The target was a phosphoribulokinase/uridine kinase domain-containing protein from an Oceanospirillaceae bacterium.

Target sequence: MSMITSQQLLQQLQQQSQSQDCVVVAIDGFAGAGKSTLAKWLKEHLSECQIMALDDFYQPLTNKQCSQLTEEAALQAYLPTQALAQQLLQPLQQGQSISWQAQDWLTKKLSPEKTIVPRGVILVDGVFSSHKDFRPWVDLRVLVSTPPATCSRRVLARPQPSADWFAHWQRTETWFHTHNKTGLCVDYVTTGSVPQDVKLDMD

Starting nanobody, numbered sequentially along the chain: QVQLVESGGGLVQAGDSLRLSCAASGRTDSIKSLGWFRQAPGKERERVASIDLSDGDTDYADSVKGRFTISRDNAKRTLYLQMNTLKPEDTAVYYCAAYLNFFNLYWGQGTQVTVSS

All structures and binding outcomes here are predictions drawn from modelled interfaces, not measurements.

## Mutant 1

With p.Leu53Thr in CDR2 and p.Asn101Asp and p.Phe103Pro in CDR3, predicted affinity fell sharply. Binder Phe103 had rested against target Ala31, Asp55, Tyr58, Trp165 and Trp169, whereas binder Asn101 only grazed target Asp55 and binder Leu53 had no stable partner. The mutant could not be placed reliably. Losing an aromatic ring or bringing two carboxylates together may have contributed, but neither was tested alone. The starting design remained the parent.

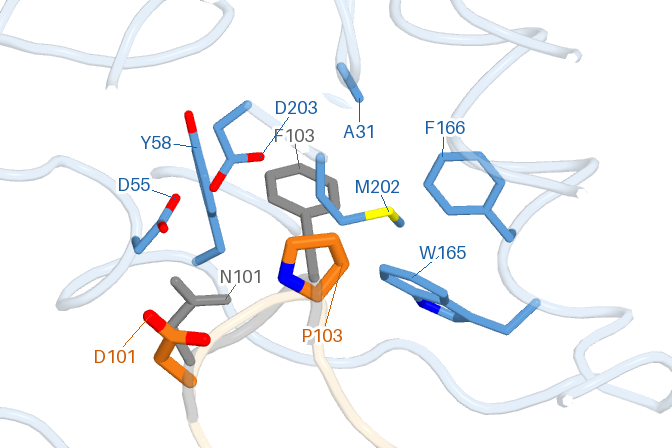
The p.Phe103Pro and p.Asn101Asp sites, with old side chains gray, new ones orange and target residues, including Asp55, Tyr58 and Trp165, blue. Here and below, any dashes link polar atoms that lie close in one sampled model; some don't hold up in repeat predictions, and the text doesn't count them.

## Mutant 2

Combining p.Tyr99Arg, p.Asn101Asp and p.Phe103Pro in CDR3 raised predicted affinity. Binder Tyr99 had hydrogen-bonded to the backbone of target Gln103 and lain against target Asp104, Trp105 and Leu106. Arginine kept that packing and exchanged the hydrogen bond for salt bridges to target Asp55 and Asp104. Binder Pro103 settled against target Trp165, Phe166 and Trp169, aromatic faces well suited to a proline ring.

The pose shifted, giving binder Phe102 a backbone hydrogen bond to target Asp55, while binder Asp52 and Asp55 lost their salt bridges to target Lys109. Arginine perhaps offset the repulsion between binder Asp101 and target Asp55, although Mutant 1 also differed at position 53 and so was an imperfect control. This mutant became the parent.

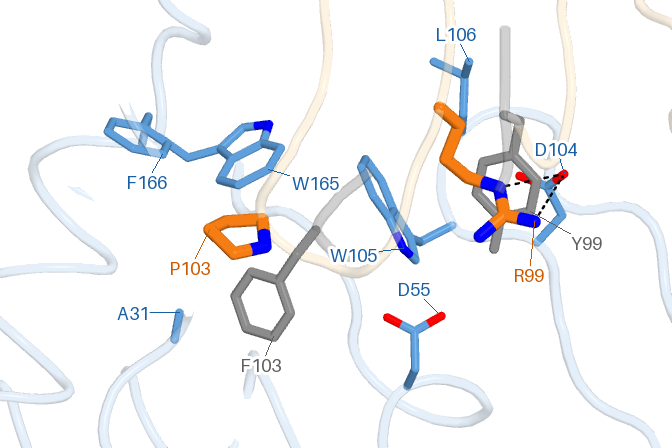
The p.Phe103Pro and p.Tyr99Arg sites with target Asp55, Asp104, Trp105 and Trp165.

## Mutant 3

The CDR3 substitutions p.Asp101Asn, p.Pro103Leu and p.Asn104Met brought a large fall in predicted affinity. In the parent, Pro103 met the target's aromatic cluster and Asn104 touched target Val155. Neutralizing binder Asp101 should have eased repulsion from target Asp55, yet no dependable pose emerged. Replacing the rigid proline may have changed the loop's shape. The parent was kept.

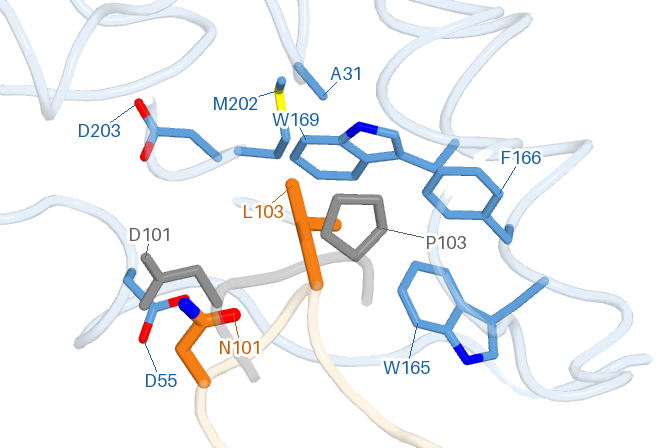
The p.Pro103Leu and p.Asp101Asn sites with target Asp55, Trp165, Phe166 and Trp169.

## Mutant 4

When p.Asp57Thr in CDR2 was paired with p.Phe102Tyr in CDR3, predicted affinity fell. Binder Thr57 still touched target Lys109 but could not make the aspartate's salt bridge. Binder Tyr102 kept the phenylalanine's contacts with target Tyr58, Pro60, Tyr78, Trp105, Trp165 and Trp169, losing only Gln59. Either the missing charge pair or a hydroxyl in this largely nonpolar pocket could have been responsible. Neither substitution was retained.

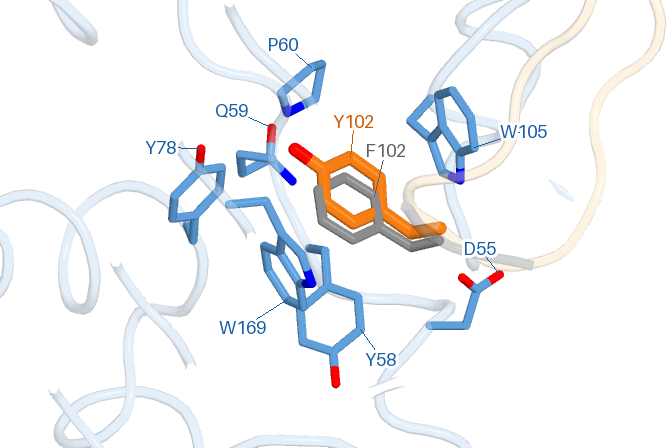
The p.Phe102Tyr site with target Tyr58, Gln59, Pro60, Tyr78 and Trp169.

## Mutant 5

Together, p.Arg99Leu, p.Phe102Tyr and p.Asn104Asp in CDR3 sent predicted affinity far below the parent's. Leucine could not reproduce the arginine's salt bridges to target Asp55 and Asp104, and binder Asp104 put a charge where asparagine had touched the nonpolar target Val155. The pocket-filling ring also gained a hydroxyl. Without a trustworthy pose these remained possible causes, and the parent stood.

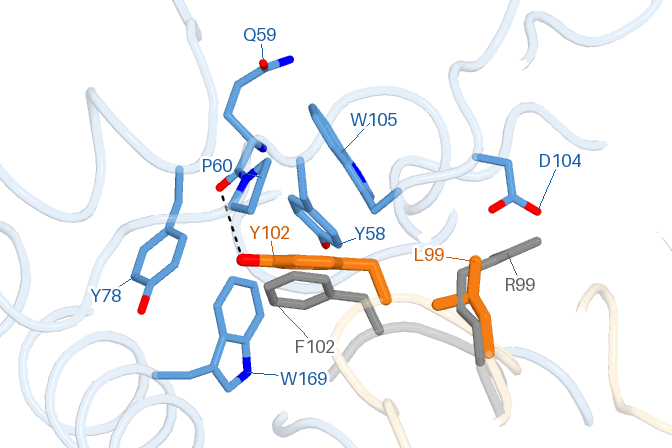
The p.Phe102Tyr and p.Arg99Leu sites with target Tyr58, Tyr78, Asp104 and Trp105.

## Mutant 6

Next came p.Ala97Trp, p.Asn104Ile and p.Tyr106Leu, all in CDR3, and predicted affinity fell steeply. The old contacts were modest: binder Ala97 brushed target Leu106, binder Asn104 met target Val155, and binder Tyr106 skimmed target Val155 and Ala157. Tryptophan may have been too bulky for the base of the loop, but the model was too uncertain to show this. The set was discarded.

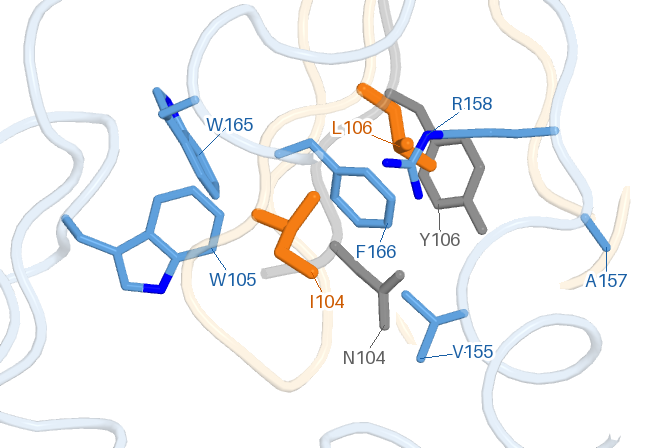
The p.Asn104Ile and p.Tyr106Leu sites, laid onto the parent's pose, with target Val155, Ala157 and Arg158.

## Mutant 7

With p.Asp55Ser and p.Asp59Ser in CDR2 and p.Asn104Phe in CDR3, predicted affinity rose. Where asparagine had touched target Val155, binder Phe104 reached target Ala31, Gly32, Pro161 and Phe166. The pose moved, bringing binder Gln1 against target Arg158 and binder Tyr106 against target Pro159.

A phenyl ring covering a nonpolar patch seemed the likeliest explanation, since neither CDR2 position held a steady contact before or after. Removing two negative charges could nevertheless have helped indirectly. All three substitutions passed into the new parent.

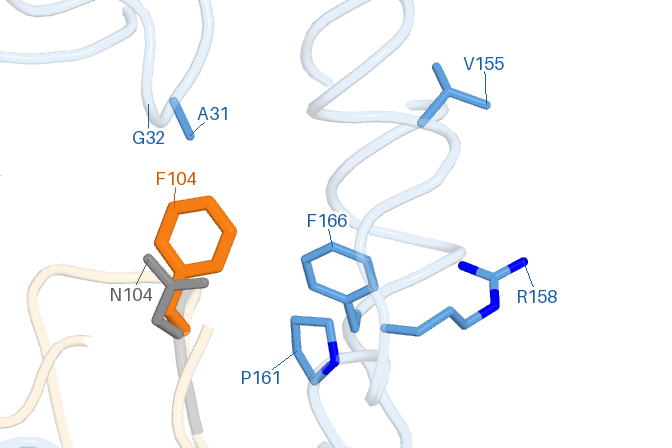
The p.Asn104Phe site with target Ala31, Gly32, Val155, Pro161 and Phe166.

## Mutant 8

Introducing p.Arg27Lys in CDR1 alongside p.Pro103Lys and p.Phe104Tyr in CDR3 caused a large fall in predicted affinity. Binder Arg27 had only brushed target Leu200 and Met202, but the two CDR3 residues had covered the nonpolar surface around target Ala31 and Phe166. A charge and a hydroxyl were probably costly to bury there. No convincing complex formed in the model, and the parent was unchanged.

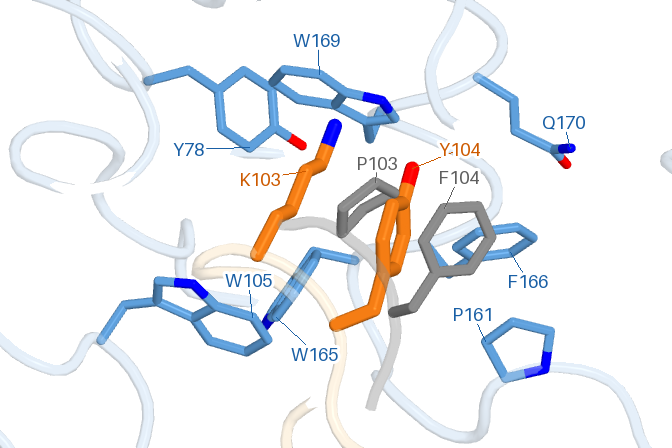
The p.Pro103Lys and p.Phe104Tyr sites, laid onto the parent's pose, with target Trp165, Phe166 and Trp169.

## Mutant 9

For p.Arg27Asn and p.Ser33Asn in CDR1 plus p.Arg99Tyr in CDR3, predicted affinity fell sharply. Binder Arg27 was peripheral, but binder Ser33 had hydrogen-bonded to target Asp104, which also formed a salt bridge with binder Arg99. Tyrosine had been accommodated in the starting design, so the lack of a reliable pose may reflect disturbing both partners of that carboxylate, or leaving binder Asp101 without a countercharge. Nothing was carried forward.

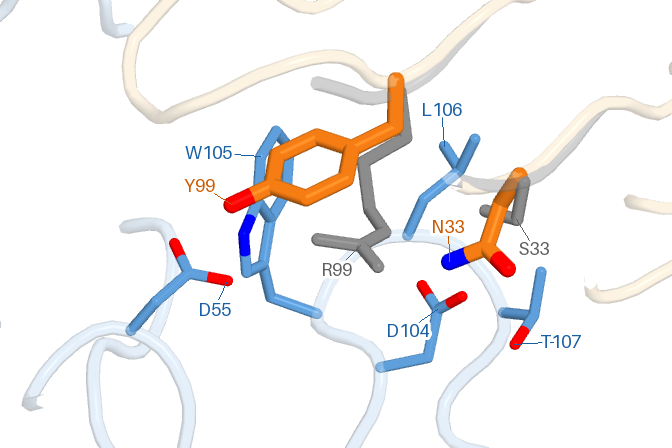
The p.Arg99Tyr and p.Ser33Asn sites, laid onto the parent's pose, with target Asp55, Asp104 and Trp105.

## Mutant 10

The pair p.Ser33Phe in CDR1 and p.Leu105Met in CDR3 lowered predicted affinity greatly. Binder Phe33 gave up the serine's hydrogen bond to target Asp104 and found no replacement. Binder Met105 still lay against target Trp105 and Leu106, but lost the leucine's contact with target Ala163 and its main-chain hydrogen bond with target Ser162. Binder Gln1 also left target Arg158. Either missing hydrogen bond could have mattered, and the parent was kept.

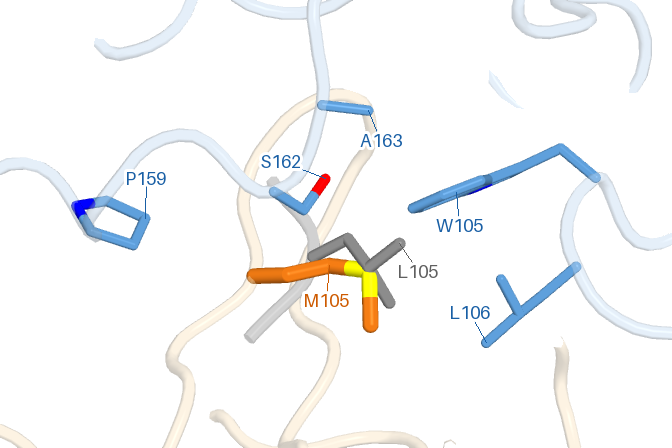
The p.Leu105Met site with target Trp105, Leu106, Ser162 and Ala163.

## Mutant 11

After p.Leu53Val and p.Asp57Ser, both in CDR2, predicted affinity rose. Binder Asp57 by now scarcely reached target Lys109, and serine replaced that marginal contact with a hydrogen bond. Binder residue 53 had no steady partner in either form, while binder Tyr106 lost its contact with target Pro159. The new bond plausibly explained the gain, though an indirect effect of the valine could not be excluded. This mutant became the parent.

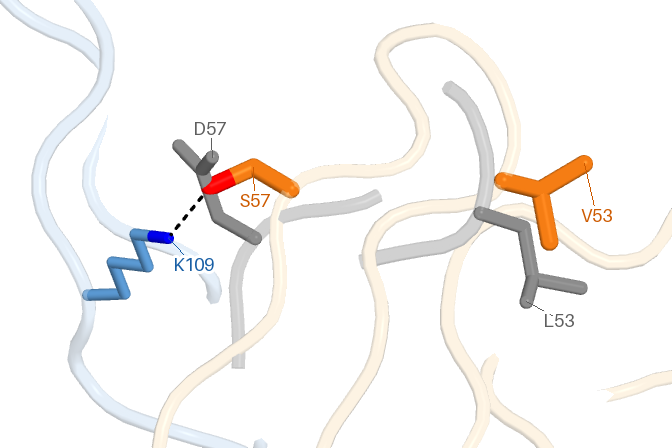
The p.Asp57Ser and p.Leu53Val sites with target Lys109.

## Mutant 12

The CDR2 substitutions p.Ser57Val and p.Ser59Trp produced a steep fall in predicted affinity. Valine had no hydroxyl to bond with target Lys109, and tryptophan lost even the faint contact that binder Ser59 had made with that lysine. CDR3 loosened too, with binder Asp101, Phe104 and Tyr106 no longer packed against target Asp55, Phe166 and Gln160, respectively. Hydrophobic side chains seemed poorly matched to this polar edge, and both were dropped.

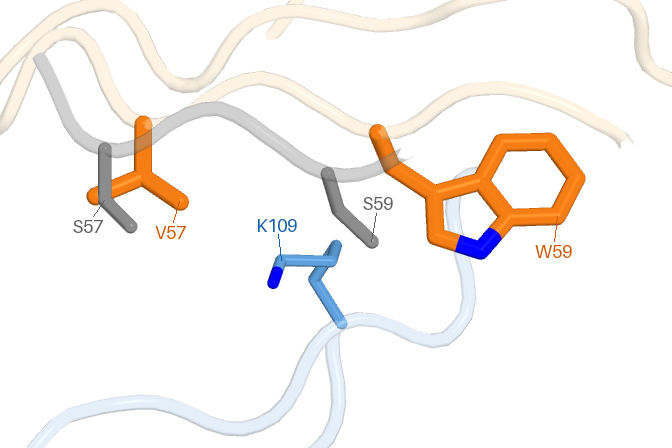
The p.Ser57Val and p.Ser59Trp sites with target Lys109.

## Mutant 13

With p.Ser57Gln in CDR2 and p.Asp101Asn and p.Phe102Tyr in CDR3, predicted affinity fell far below the parent's. Glutamine preserved the hydrogen bond to target Lys109, but the pose changed. Binder Tyr102 left the aromatic pocket for target Asp203, and binder Asn101 only grazed target Asp55. Binder Arg99 lost its salt bridge to that aspartate, and binder Pro103 parted from target Ala31 and Trp165. This pattern pointed to the CDR3 substitutions without separating them. The parent stood.

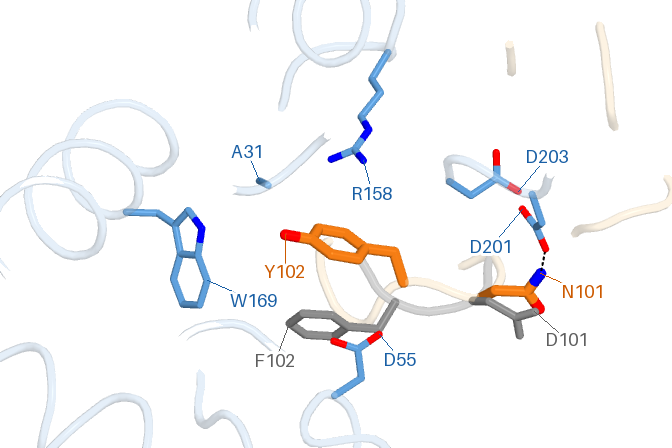
The p.Phe102Tyr and p.Asp101Asn sites, with the parent laid onto the new pose, beside target Asp55, Trp169 and Asp203.

## Mutant 14

Combining p.Asp101Asn, p.Pro103Leu and p.Tyr106Asn in CDR3 cut predicted affinity heavily. Binder Pro103 had fitted against target Ala31, Trp165, Phe166 and Trp169, and binder Tyr106 against target Gln160 and Pro161. As in Mutant 3, which shared two substitutions, the binder had no well-defined placement, suggesting that relief of repulsion from target Asp55 could not compensate for altering the loop. None of the three was kept.

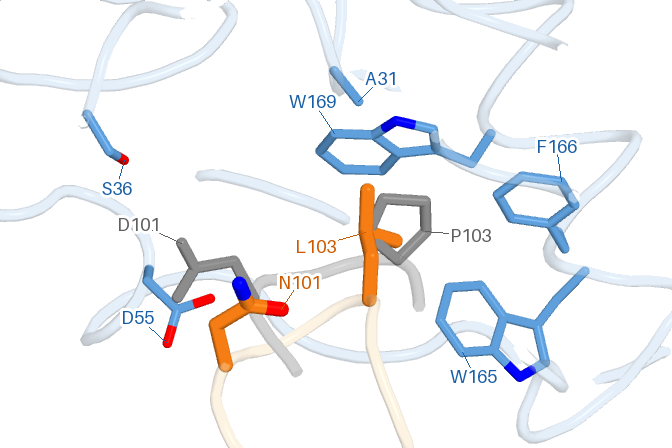
The p.Pro103Leu and p.Asp101Asn sites with target Ala31, Asp55, Trp165 and Phe166.

## Mutant 15

For the CDR3 set p.Arg99Tyr, p.Phe102Gly and p.Phe104Ser, predicted affinity fell sharply. It removed the charge that bridged target Asp55 and Asp104, the ring in the pocket around target Tyr58, and the ring over target Ala31, Gly32 and Phe166. Glycine and serine offered little surface in return, which probably helped explain why no credible pose was found. The parent remained.

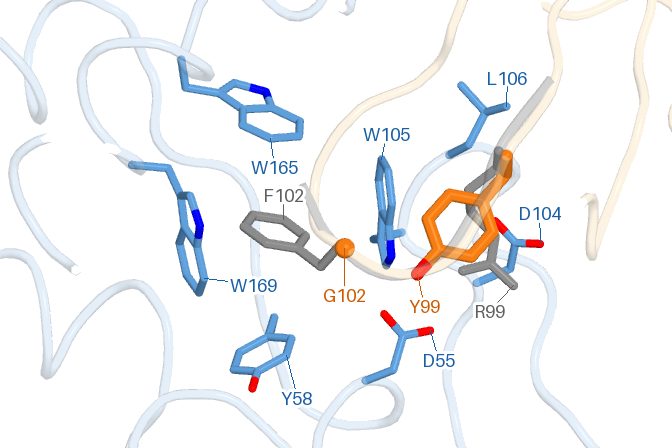
The p.Phe102Gly and p.Arg99Tyr sites, laid onto the parent's pose, with target Asp55, Tyr58, Asp104 and Trp105.

## Mutant 16

The substitutions p.Ser57Asp in CDR2 and p.Phe102Arg and p.Phe104Asn in CDR3 gave a large fall in predicted affinity. In a shifted pose, binder Arg102 kept the backbone hydrogen bond to target Asp55 but exchanged the aromatic pocket for target Ala31. Binder Asn104 met target Trp165 instead of the phenylalanine's patch, binder Pro103 lost target Ala31 and Phe166, and binder Asp57 merely brushed target Lys109. Polar side chains apparently could not stand in for the rings, and the mutant was set aside.

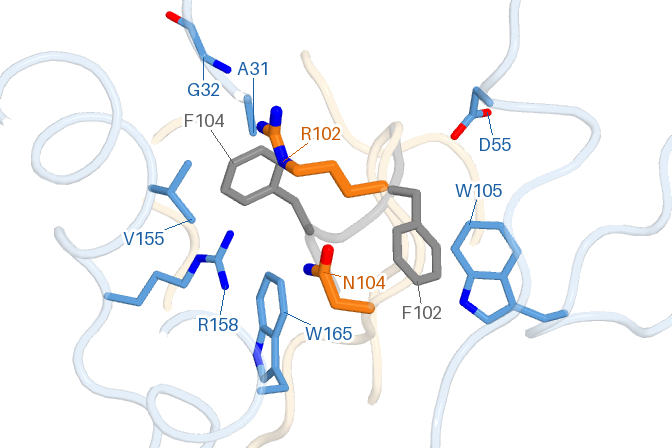
The p.Phe102Arg and p.Phe104Asn sites with target Ala31, Gly32, Asp55 and Trp165.

## What the predictions favored

The best design was Mutant 11, with a confidently modelled interface and predicted affinity far above that of the start. It carried p.Leu53Val, p.Asp55Ser, p.Asp57Ser, p.Asp59Ser, p.Tyr99Arg, p.Asn101Asp, p.Phe103Pro and p.Asn104Phe.

Final sequence: QVQLVESGGGLVQAGDSLRLSCAASGRTDSIKSLGWFRQAPGKERERVASIDVSSGSTSYADSVKGRFTISRDNAKRTLYLQMNTLKPEDTAVYYCAARLDFPFLYWGQGTQVTVSS

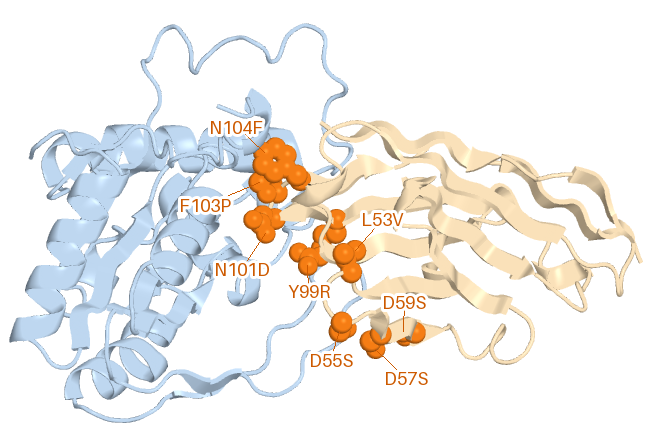
The final complex, with the target pale blue, the binder pale orange and side chains that differ from the start as orange spheres.

Because substitutions always came in groups, preferences at single positions were inferences. The predictions favored a nonpolar CDR3 stretch: binder Phe102 in the aromatic pocket, Pro103 against target Trp165, Phe166 and Trp169, and binder Phe104 over target Ala31 and Gly32. Binder Leu105 added packing and a main-chain bond to target Ser162, joining framework Phe37 and Trp107 around target Leu106.

Around that core, they favored a positive side chain, binder Arg99, between target Asp55 and Asp104, and small hydroxyl-bearing residues, binder Ser33 and Ser57, facing target Asp104 and Lys109. Binder Asp101 sat near a like charge, yet no mutant that neutralized it improved. The predictions disfavored combinations that put polar or charged groups at binder positions 102 to 104, replaced the proline or arginine, or exchanged the hydrogen-bonding serines for hydrophobic residues.